Q: The target is a polyketide cyclase from Actinomycetes.

Target sequence: MANRERIESSIEIDAPPAQVWKVVSDLEGMGRRSPQCRKMIVRGGEVKRGTRTININRQGWKVWPTRSYVKVFEPERTLALKIAENGTVWTYDLEPTPTGTRLTEARTAPDGVAAISNTLTKYVLGGTDNFERGLQAGIEETLQKIKAEVEGR

Starting minibinder: MKNKSKSERIFSLFSKLFSKFRDSFYFVFIFFGFYGGGGDDDNFPWDADDILLFLEELLPLLEKEEEEEQ

Folding the sequences together gives this model.
Amino acid sequence: MANRERIESSIEIDAPPAQVWKVVSDLEGMGRRSPQCRKMIVRGGEVKRGTRTININRQGWKVWPTRSYVKVFEPERTLALKIAENGTVWTYDLEPTPTGTRLTEARTAPDGVAAISNTLTKYVLGGTDNFERGLQAGIEETLQKIKAEVEGR
Amino acid sequence: MKNKSKSERIFSLFSKLFSKFRDSFYFVFIFFGFYGGGGDDDNFPWDADDILLFLEELLPLLEKEEEEEQ
């Protein structure tokens, strides 16, 4: 019964928040960083609060669309995207540290993951539990790729 | 010179995707069919411009990824 309401991970990046923010707020580059989101199309060209995106997601042979909008846009501090189809909120929080930035990526499901069709979950991800486990690994992979991009690796 | 309408372009792209990527395209069709009108401020139907953007970007993406999987 219980979908996890919050799934998160953090990474230390050897760069100031301004440099991390440039990568995090580059939404069209998310396809390079996310294992599941293969392309994020920014509508309107500018990324700010309220900006909408169209996302192409893939896992294996399965491809599905989602839309998101920028719910929170606080430069060098917080970016939050809400996914229209399932109501989940994806948050990127930047915290300055003595040696750089702590970046936290989290997915919050305030209304539960069942907000979209059970058919979608069953076809794409093999059920809610499999989806949740894959999300943790995906968050960690995205954080590693953001770190690598920021640090020029 | 006269361009195809949005509806004609959408149909053409679906047809190409169906012939090439049937299993993947099945999932896309289901999503568009389910979303007929929300009651919430955050839920809104897909309009033709959004569908076109998704389809126009999807086809070359899948072609590139299929080639890379060889």

A: All structures and outcomes here are computed predictions, not laboratory measurements.

Q: The first step changes the binder by Tyr26→Trp, Glu57→Asp and Leu58→Tyr. Tyr26 has no steady contact, Glu57 meets target Ile41 and forms a salt bridge with Lys39, and Leu58 touches target Ile56 and Val63. What happens?

A: The design is predicted to bind far worse, so the start remains the parent. It cannot be placed reliably on the target, leaving no contacts to explain which change hurts.

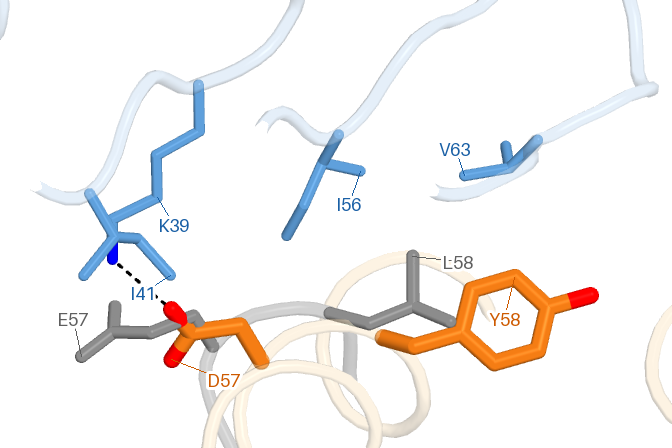
Glu57→Asp and Leu58→Tyr, with old side chains gray, new ones orange, and target Lys39, Ile41, Ile56 and Val63 blue. Throughout, dashed lines are the polar contacts of just the one model drawn; only those that persist from model to model count as bonds in the text.

Q: What about Glu57→Asp with Glu69→Lys? Glu57 pairs with target Lys39, and Glu69 with target Arg58.

A: This scores below the parent and is dropped. Asp57 keeps its salt bridge, but Lys69 loses contact and binder Leu61 leaves target Ile56. Either the shorter acid or the reversed charge could be responsible.

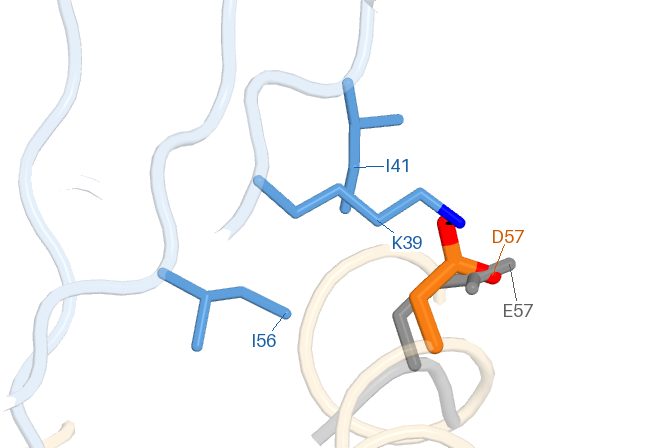
Glu57→Asp beside target Lys39, Ile41 and Ile56.

Q: Next come Phe34→Ala, Phe44→Glu and Glu69→Arg. Phe34 has no steady partner, Phe44 lies against target Arg52 and Arg67, and Glu69 bridges to target Arg58.

A: Predicted binding is about the same, and the parent stays. The binder shifts, with Ala34 free and Arg69 near the like-charged target Arg58. Glu44 retains a backbone hydrogen bond to target Arg67, which probably needs no particular side chain.

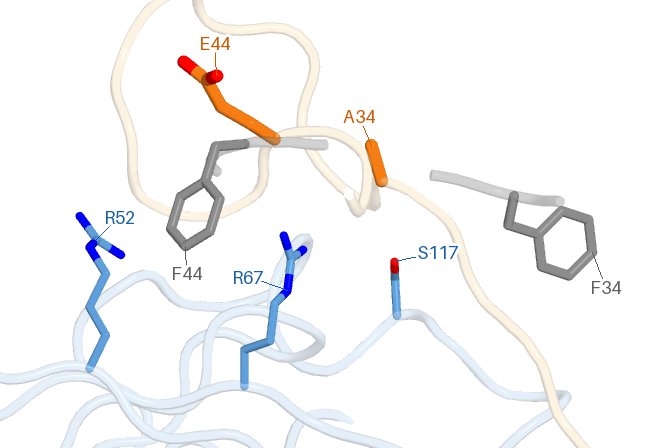
Phe44→Glu and Phe34→Ala with target Arg52, Arg67 and Ser117.

Q: And Gly38→Glu with Asp50→Glu? Gly38 is in a loop without steady contact, while Asp50, in helix 3, touches target Ile54 and pairs with Arg43.

A: The pair comes out ahead in the prediction and becomes the parent. Glu50 bridges to both target Arg43 and Arg67, plausibly through its longer reach, while Glu38 only grazes target Thr119. In the shifted pose, binder Asp40 pairs with target Lys82 and binder Asn43 hydrogen-bonds to target Arg67, so the credit may be shared.

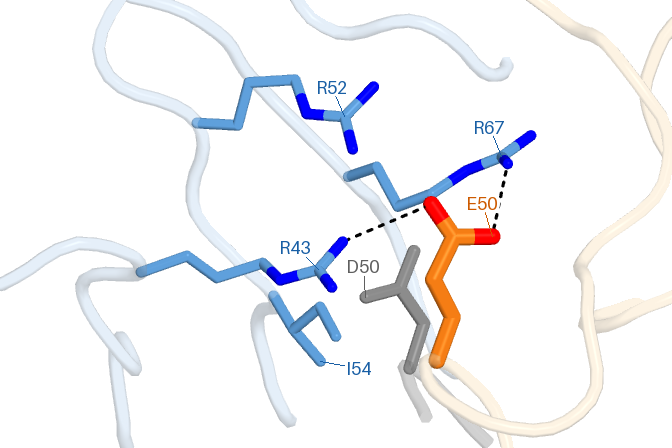
Asp50→Glu among target Arg43, Arg52, Ile54 and Arg67.

Q: How do Phe31→Ile and Leu61→Phe fare? Phe31 has no lasting contact, and Leu61 rests against target Arg38, Lys39 and Ile56.

A: They are predicted to be tolerated, but are not kept. Ile31 stays clear of the target, and Phe61 retains target Arg38 and Ile56, which may suffice despite small losses elsewhere.

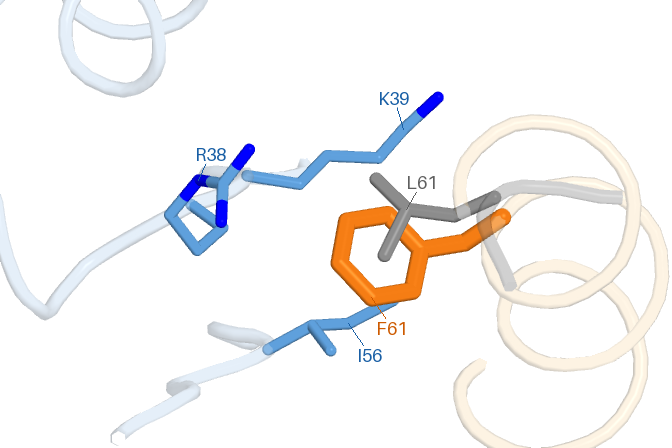
Leu61→Phe beside target Arg38, Lys39 and Ile56.

Q: Suppose Leu61→Phe comes with Phe54→Tyr instead. Binder Phe54 covers target Ile54, Ile56, Trp64 and Pro65.

A: That scores level with the parent, which stands. Phe61 sits as in the previous step, and Tyr54 loses target Trp64 but covers the rest of that hydrophobic patch, as a similar ring might.

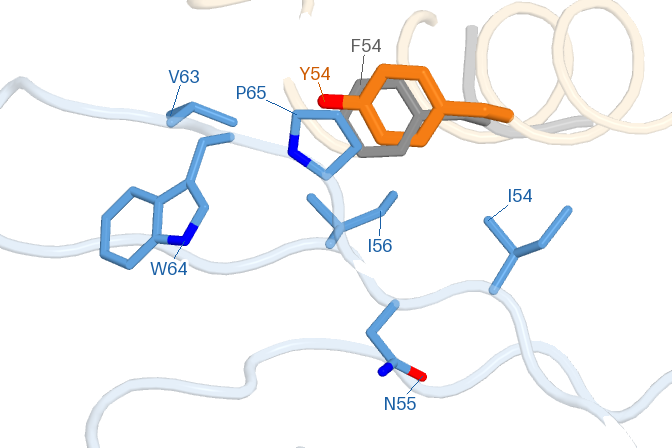
Phe54→Tyr against target Ile54, Ile56, Trp64 and Pro65.

Q: What of Phe25→Met and Glu57→Arg? Phe25 contacts target Arg58, Trp61 and Val63, and Glu57 has its bridge to target Lys39.

A: The prediction hardly moves, and neither is carried forward. Met25 keeps only target Trp61, and Arg57 only target Ile41, suggesting that the bridge is dispensable here.

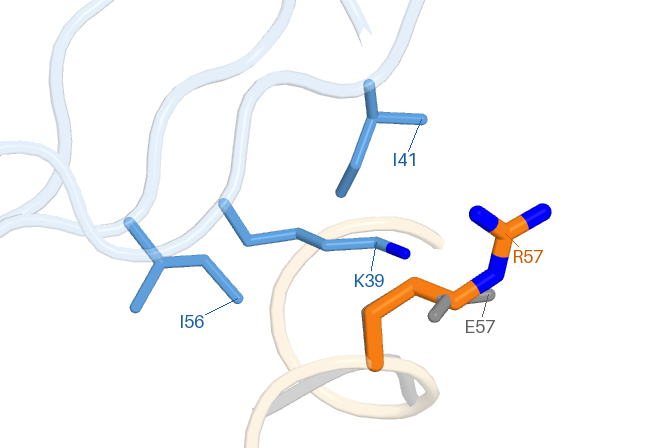
Glu57→Arg near target Lys39, Ile41 and Ile56.

Q: Glu50→Asp and Glu69→Asp each shorten an acid. Glu50 pairs with target Arg43 and Arg67, and Glu69 with target Arg58. Does length matter?

A: Together they are predicted to be damaging, so the parent stays. Asp50 no longer reaches target Arg67, Asp69 only brushes target Arg58, and binder Asn43 loses its hydrogen bond as the pose moves. Reach seems to matter, though the changes cannot be separated.

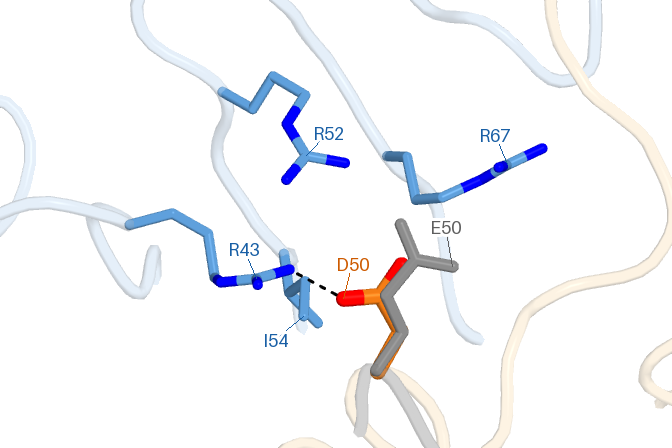
Glu50→Asp among target Arg43, Arg52, Ile54 and Arg67.

Q: Then Phe25→Asn and Phe44→Tyr? Phe25 lies on target Arg58, Trp61 and Val63, and Phe44 bonds through its backbone to target Arg67.

A: The result is a predicted tie, leaving the parent in place. Asn25 scarcely meets target Trp61, while Tyr44 keeps the bond and leans on target Arg67. Either Phe25 contributes little or the changes offset each other.

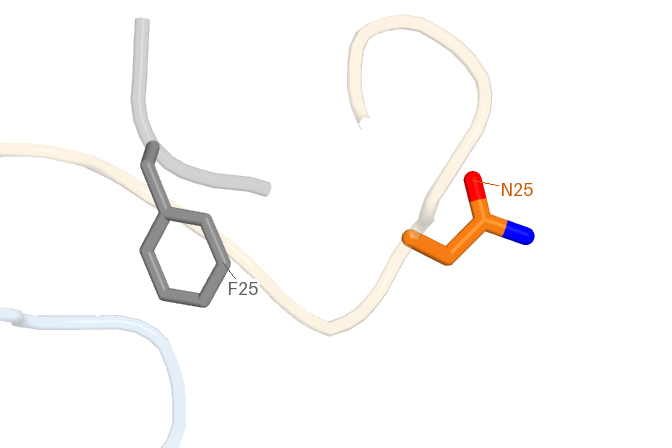
Phe25→Asn, with the old binder laid onto the new pose and no target residue close enough to draw.

Q: What happens with Ser24→Leu and Trp46→His? Ser24 skims target Trp61. Trp46, in the loop, sits among target Ile54, Pro65, Thr66 and Arg67 and hydrogen-bonds to Glu85.

A: This scores far below the parent and is discarded. Leu24 gains contact with target Trp61 and Val63, but His46 holds nothing steadily and the binder shifts. Histidine is probably too small to replace the tryptophan, although that change is not tested alone.

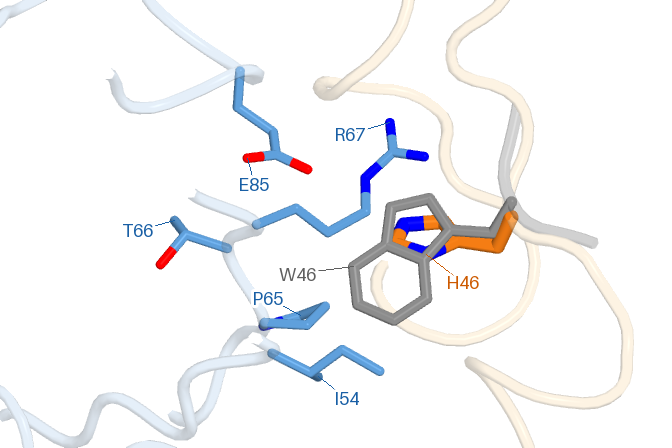
Trp46→His with target Ile54, Pro65, Thr66, Arg67 and Glu85.

Q: And Asp23→Lys with Asn43→Ile? Asp23 has no steady partner, while Asn43 bonds to target Arg67 and touches Ala84 and Glu85.

A: The design is predicted to bind better and becomes the parent. Ile43 only grazes target Glu85 and Ile116, but helix 2 engages in a shifted pose. Lys23 lies against target Trp61, Ser24 bonds to that residue's backbone, and Phe27 meets target Lys62 and Val63. Lysine's long chain suits an aromatic face, and these gains may outweigh the losses in the loop.

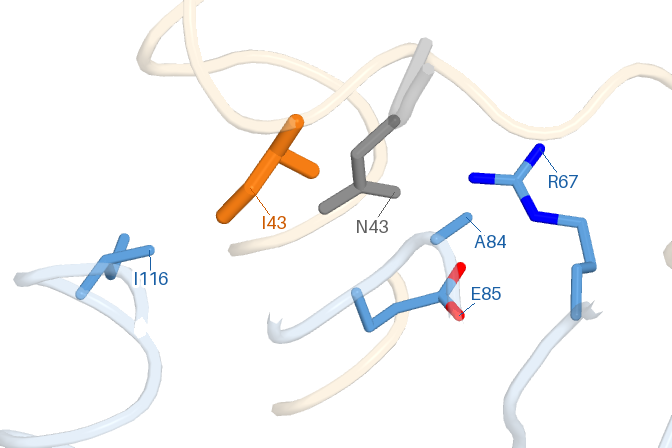
Asn43→Ile near target Arg67, Ala84, Glu85 and Ile116.

Q: Now Phe31→Ile and Phe54→Tyr return together. In this parent, Phe31 touches target Trp64, Pro65 and Leu120, and Phe54 still covers its hydrophobic patch.

A: They are predicted to be advantageous, and both are kept. Ile31 holds the same partners, Tyr54 gives up target Trp64, and binder Tyr35 gains packing and a hydrogen bond with target Pro65. Each change appeared earlier in a neutral step, so the benefit may depend on their pairing or on helix 2's new position.

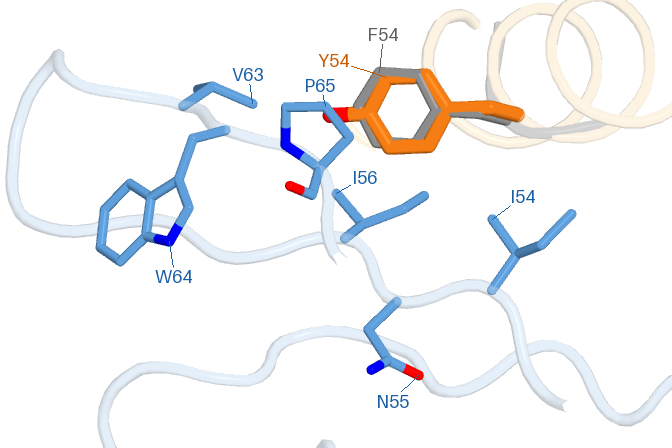
Phe54→Tyr beside target Ile54, Ile56, Trp64 and Pro65.

Q: How about Val28→Ala and Glu67→Lys? Val28 touches target Val63, and binder Glu67 has no steady contact.

A: They come out behind in the prediction and are dropped. Ala28 only skims target Val63 and Pro65, and Lys67 finds no partner. Lost hydrophobic packing is the likelier cause, though added positive charge near a basic surface could contribute.

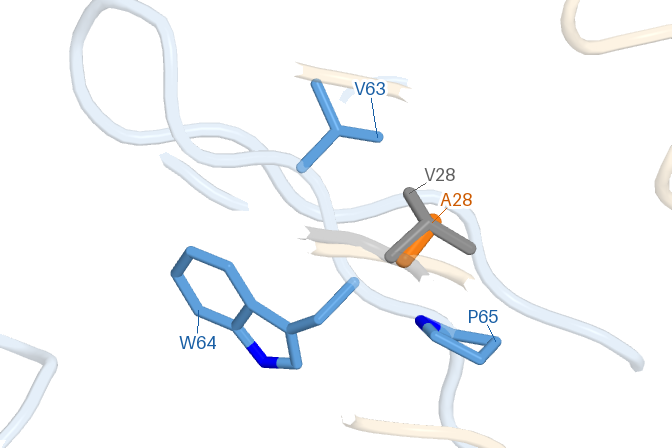
Val28→Ala near target Val63, Trp64 and Pro65.

Q: What do Lys23→Gly and Phe44→Asp do? Lys23 rests on target Trp61, and Phe44 both touches and bonds to target Arg67.

A: This version is predicted to bind worse, so the parent stands. Asp44 keeps the backbone bond, but Gly23 loses contact, the pose shifts, and binder Ser24 loses its hydrogen bond. Glycine may cost both packing and helix stability.

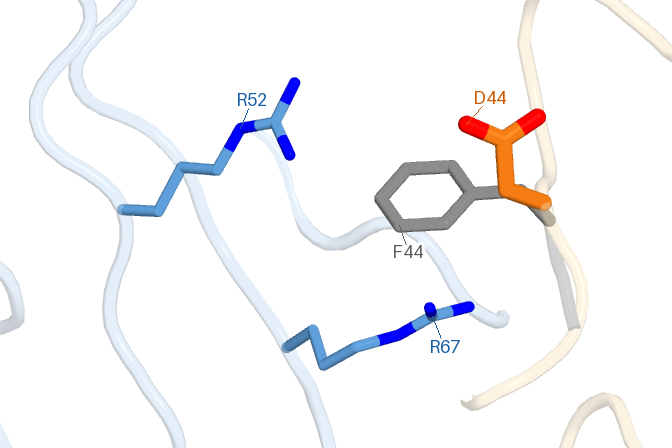
Phe44→Asp beside target Arg52 and Arg67.

Q: Next are Ser12→Glu, Phe32→Leu and Tyr35→Asp. Ser12 has no steady contact, Phe32 touches target Pro65, and Tyr35 bonds to that proline's backbone and meets target Glu85.

A: The set scores below the parent and is not kept. Glu12 stays free and Leu32 still reaches target Pro65, but Asp35 loses the tyrosine's contacts. A short acid probably cannot span the gap and may be repelled by target Glu85.

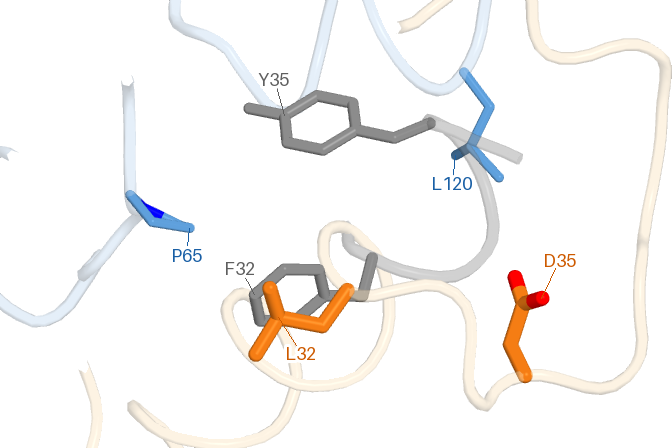
Tyr35→Asp and Phe32→Leu near target Pro65 and Leu120, with the old binder laid onto the new pose.

Q: And Ser15→Lys, Phe44→Asp and Leu53→Ile? Ser15 has no steady partner, Phe44 contacts target Arg67, and Leu53 touches target Ile41, Arg43 and Ile54.

A: These come out ahead in the prediction and are kept. Lys15 makes no lasting contact, Asp44 preserves the backbone bond, and Ile53 sits on target Ile41 and Ile54. The contacts do not explain the gain, though it suggests that Gly23 was the trouble when Asp44 appeared before.

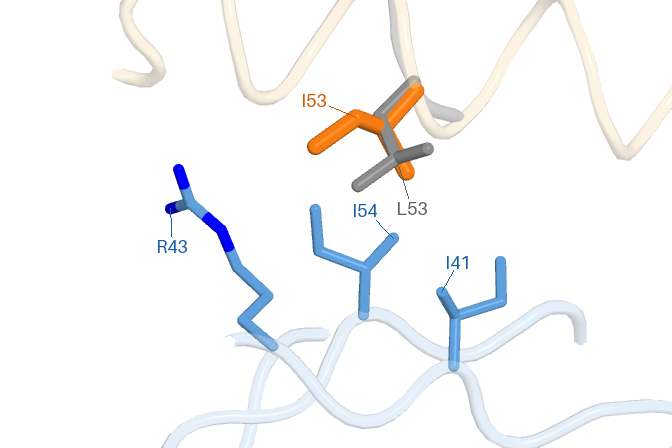
Leu53→Ile against target Ile41, Arg43 and Ile54.

Q: Which design is best overall?

A: The one from that step, which is predicted to bind far better than the start, with a confidently modelled interface. It carries Ser15→Lys, Asp23→Lys, Phe31→Ile, Gly38→Glu, Asn43→Ile, Phe44→Asp, Asp50→Glu, Leu53→Ile and Phe54→Tyr.

Final sequence: MKNKSKSERIFSLFKKLFSKFRKSFYFVFIIFGFYGGEGDDDIDPWDADEILIYLEELLPLLEKEEEEEQ

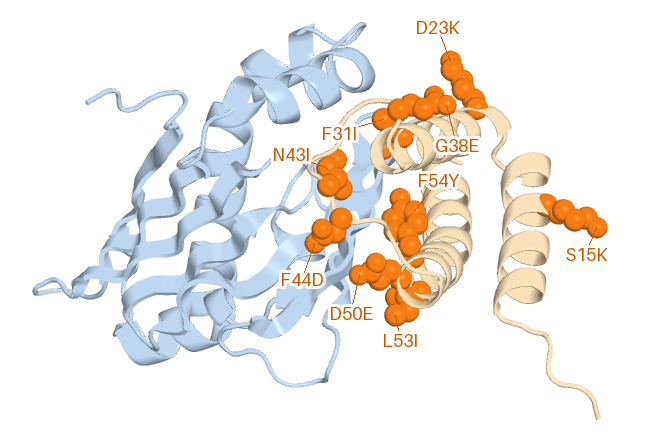
The whole final complex, with the target pale blue, the binder pale orange and side chains that differ from the start as orange spheres.

Q: What does this target want from a binder?

A: The predictions favor hydrophobic cover for the target's exposed strands, with acids at the edges. At the center are binder Trp46, against target Ile54 and Pro65 through Arg67, and an aromatic ring at binder position 54. Binder Ile53, Leu58 and Leu61 extend that cover over target Ile41 and Ile56.

Helix 2 is favored lying along target Trp61 through Pro65, with a long side chain at binder position 23, hydrogen bonds from Ser24 and Tyr35, and hydrophobic residues at 27, 28, 31 and 32. At the edges, binder Glu50 reaches target Arg43 and Arg67, and binder Glu65 pairs with target Arg38 and Arg58. Binder position 44 bonds through its backbone and accepts varied side chains.

The predictions argue against shrinking binder Trp46, Tyr35, Val28 or Lys23, shortening Glu50, or combining Asp57 with changes at 58 or 69. Each of those changes comes with others, so the individual warnings remain inferences.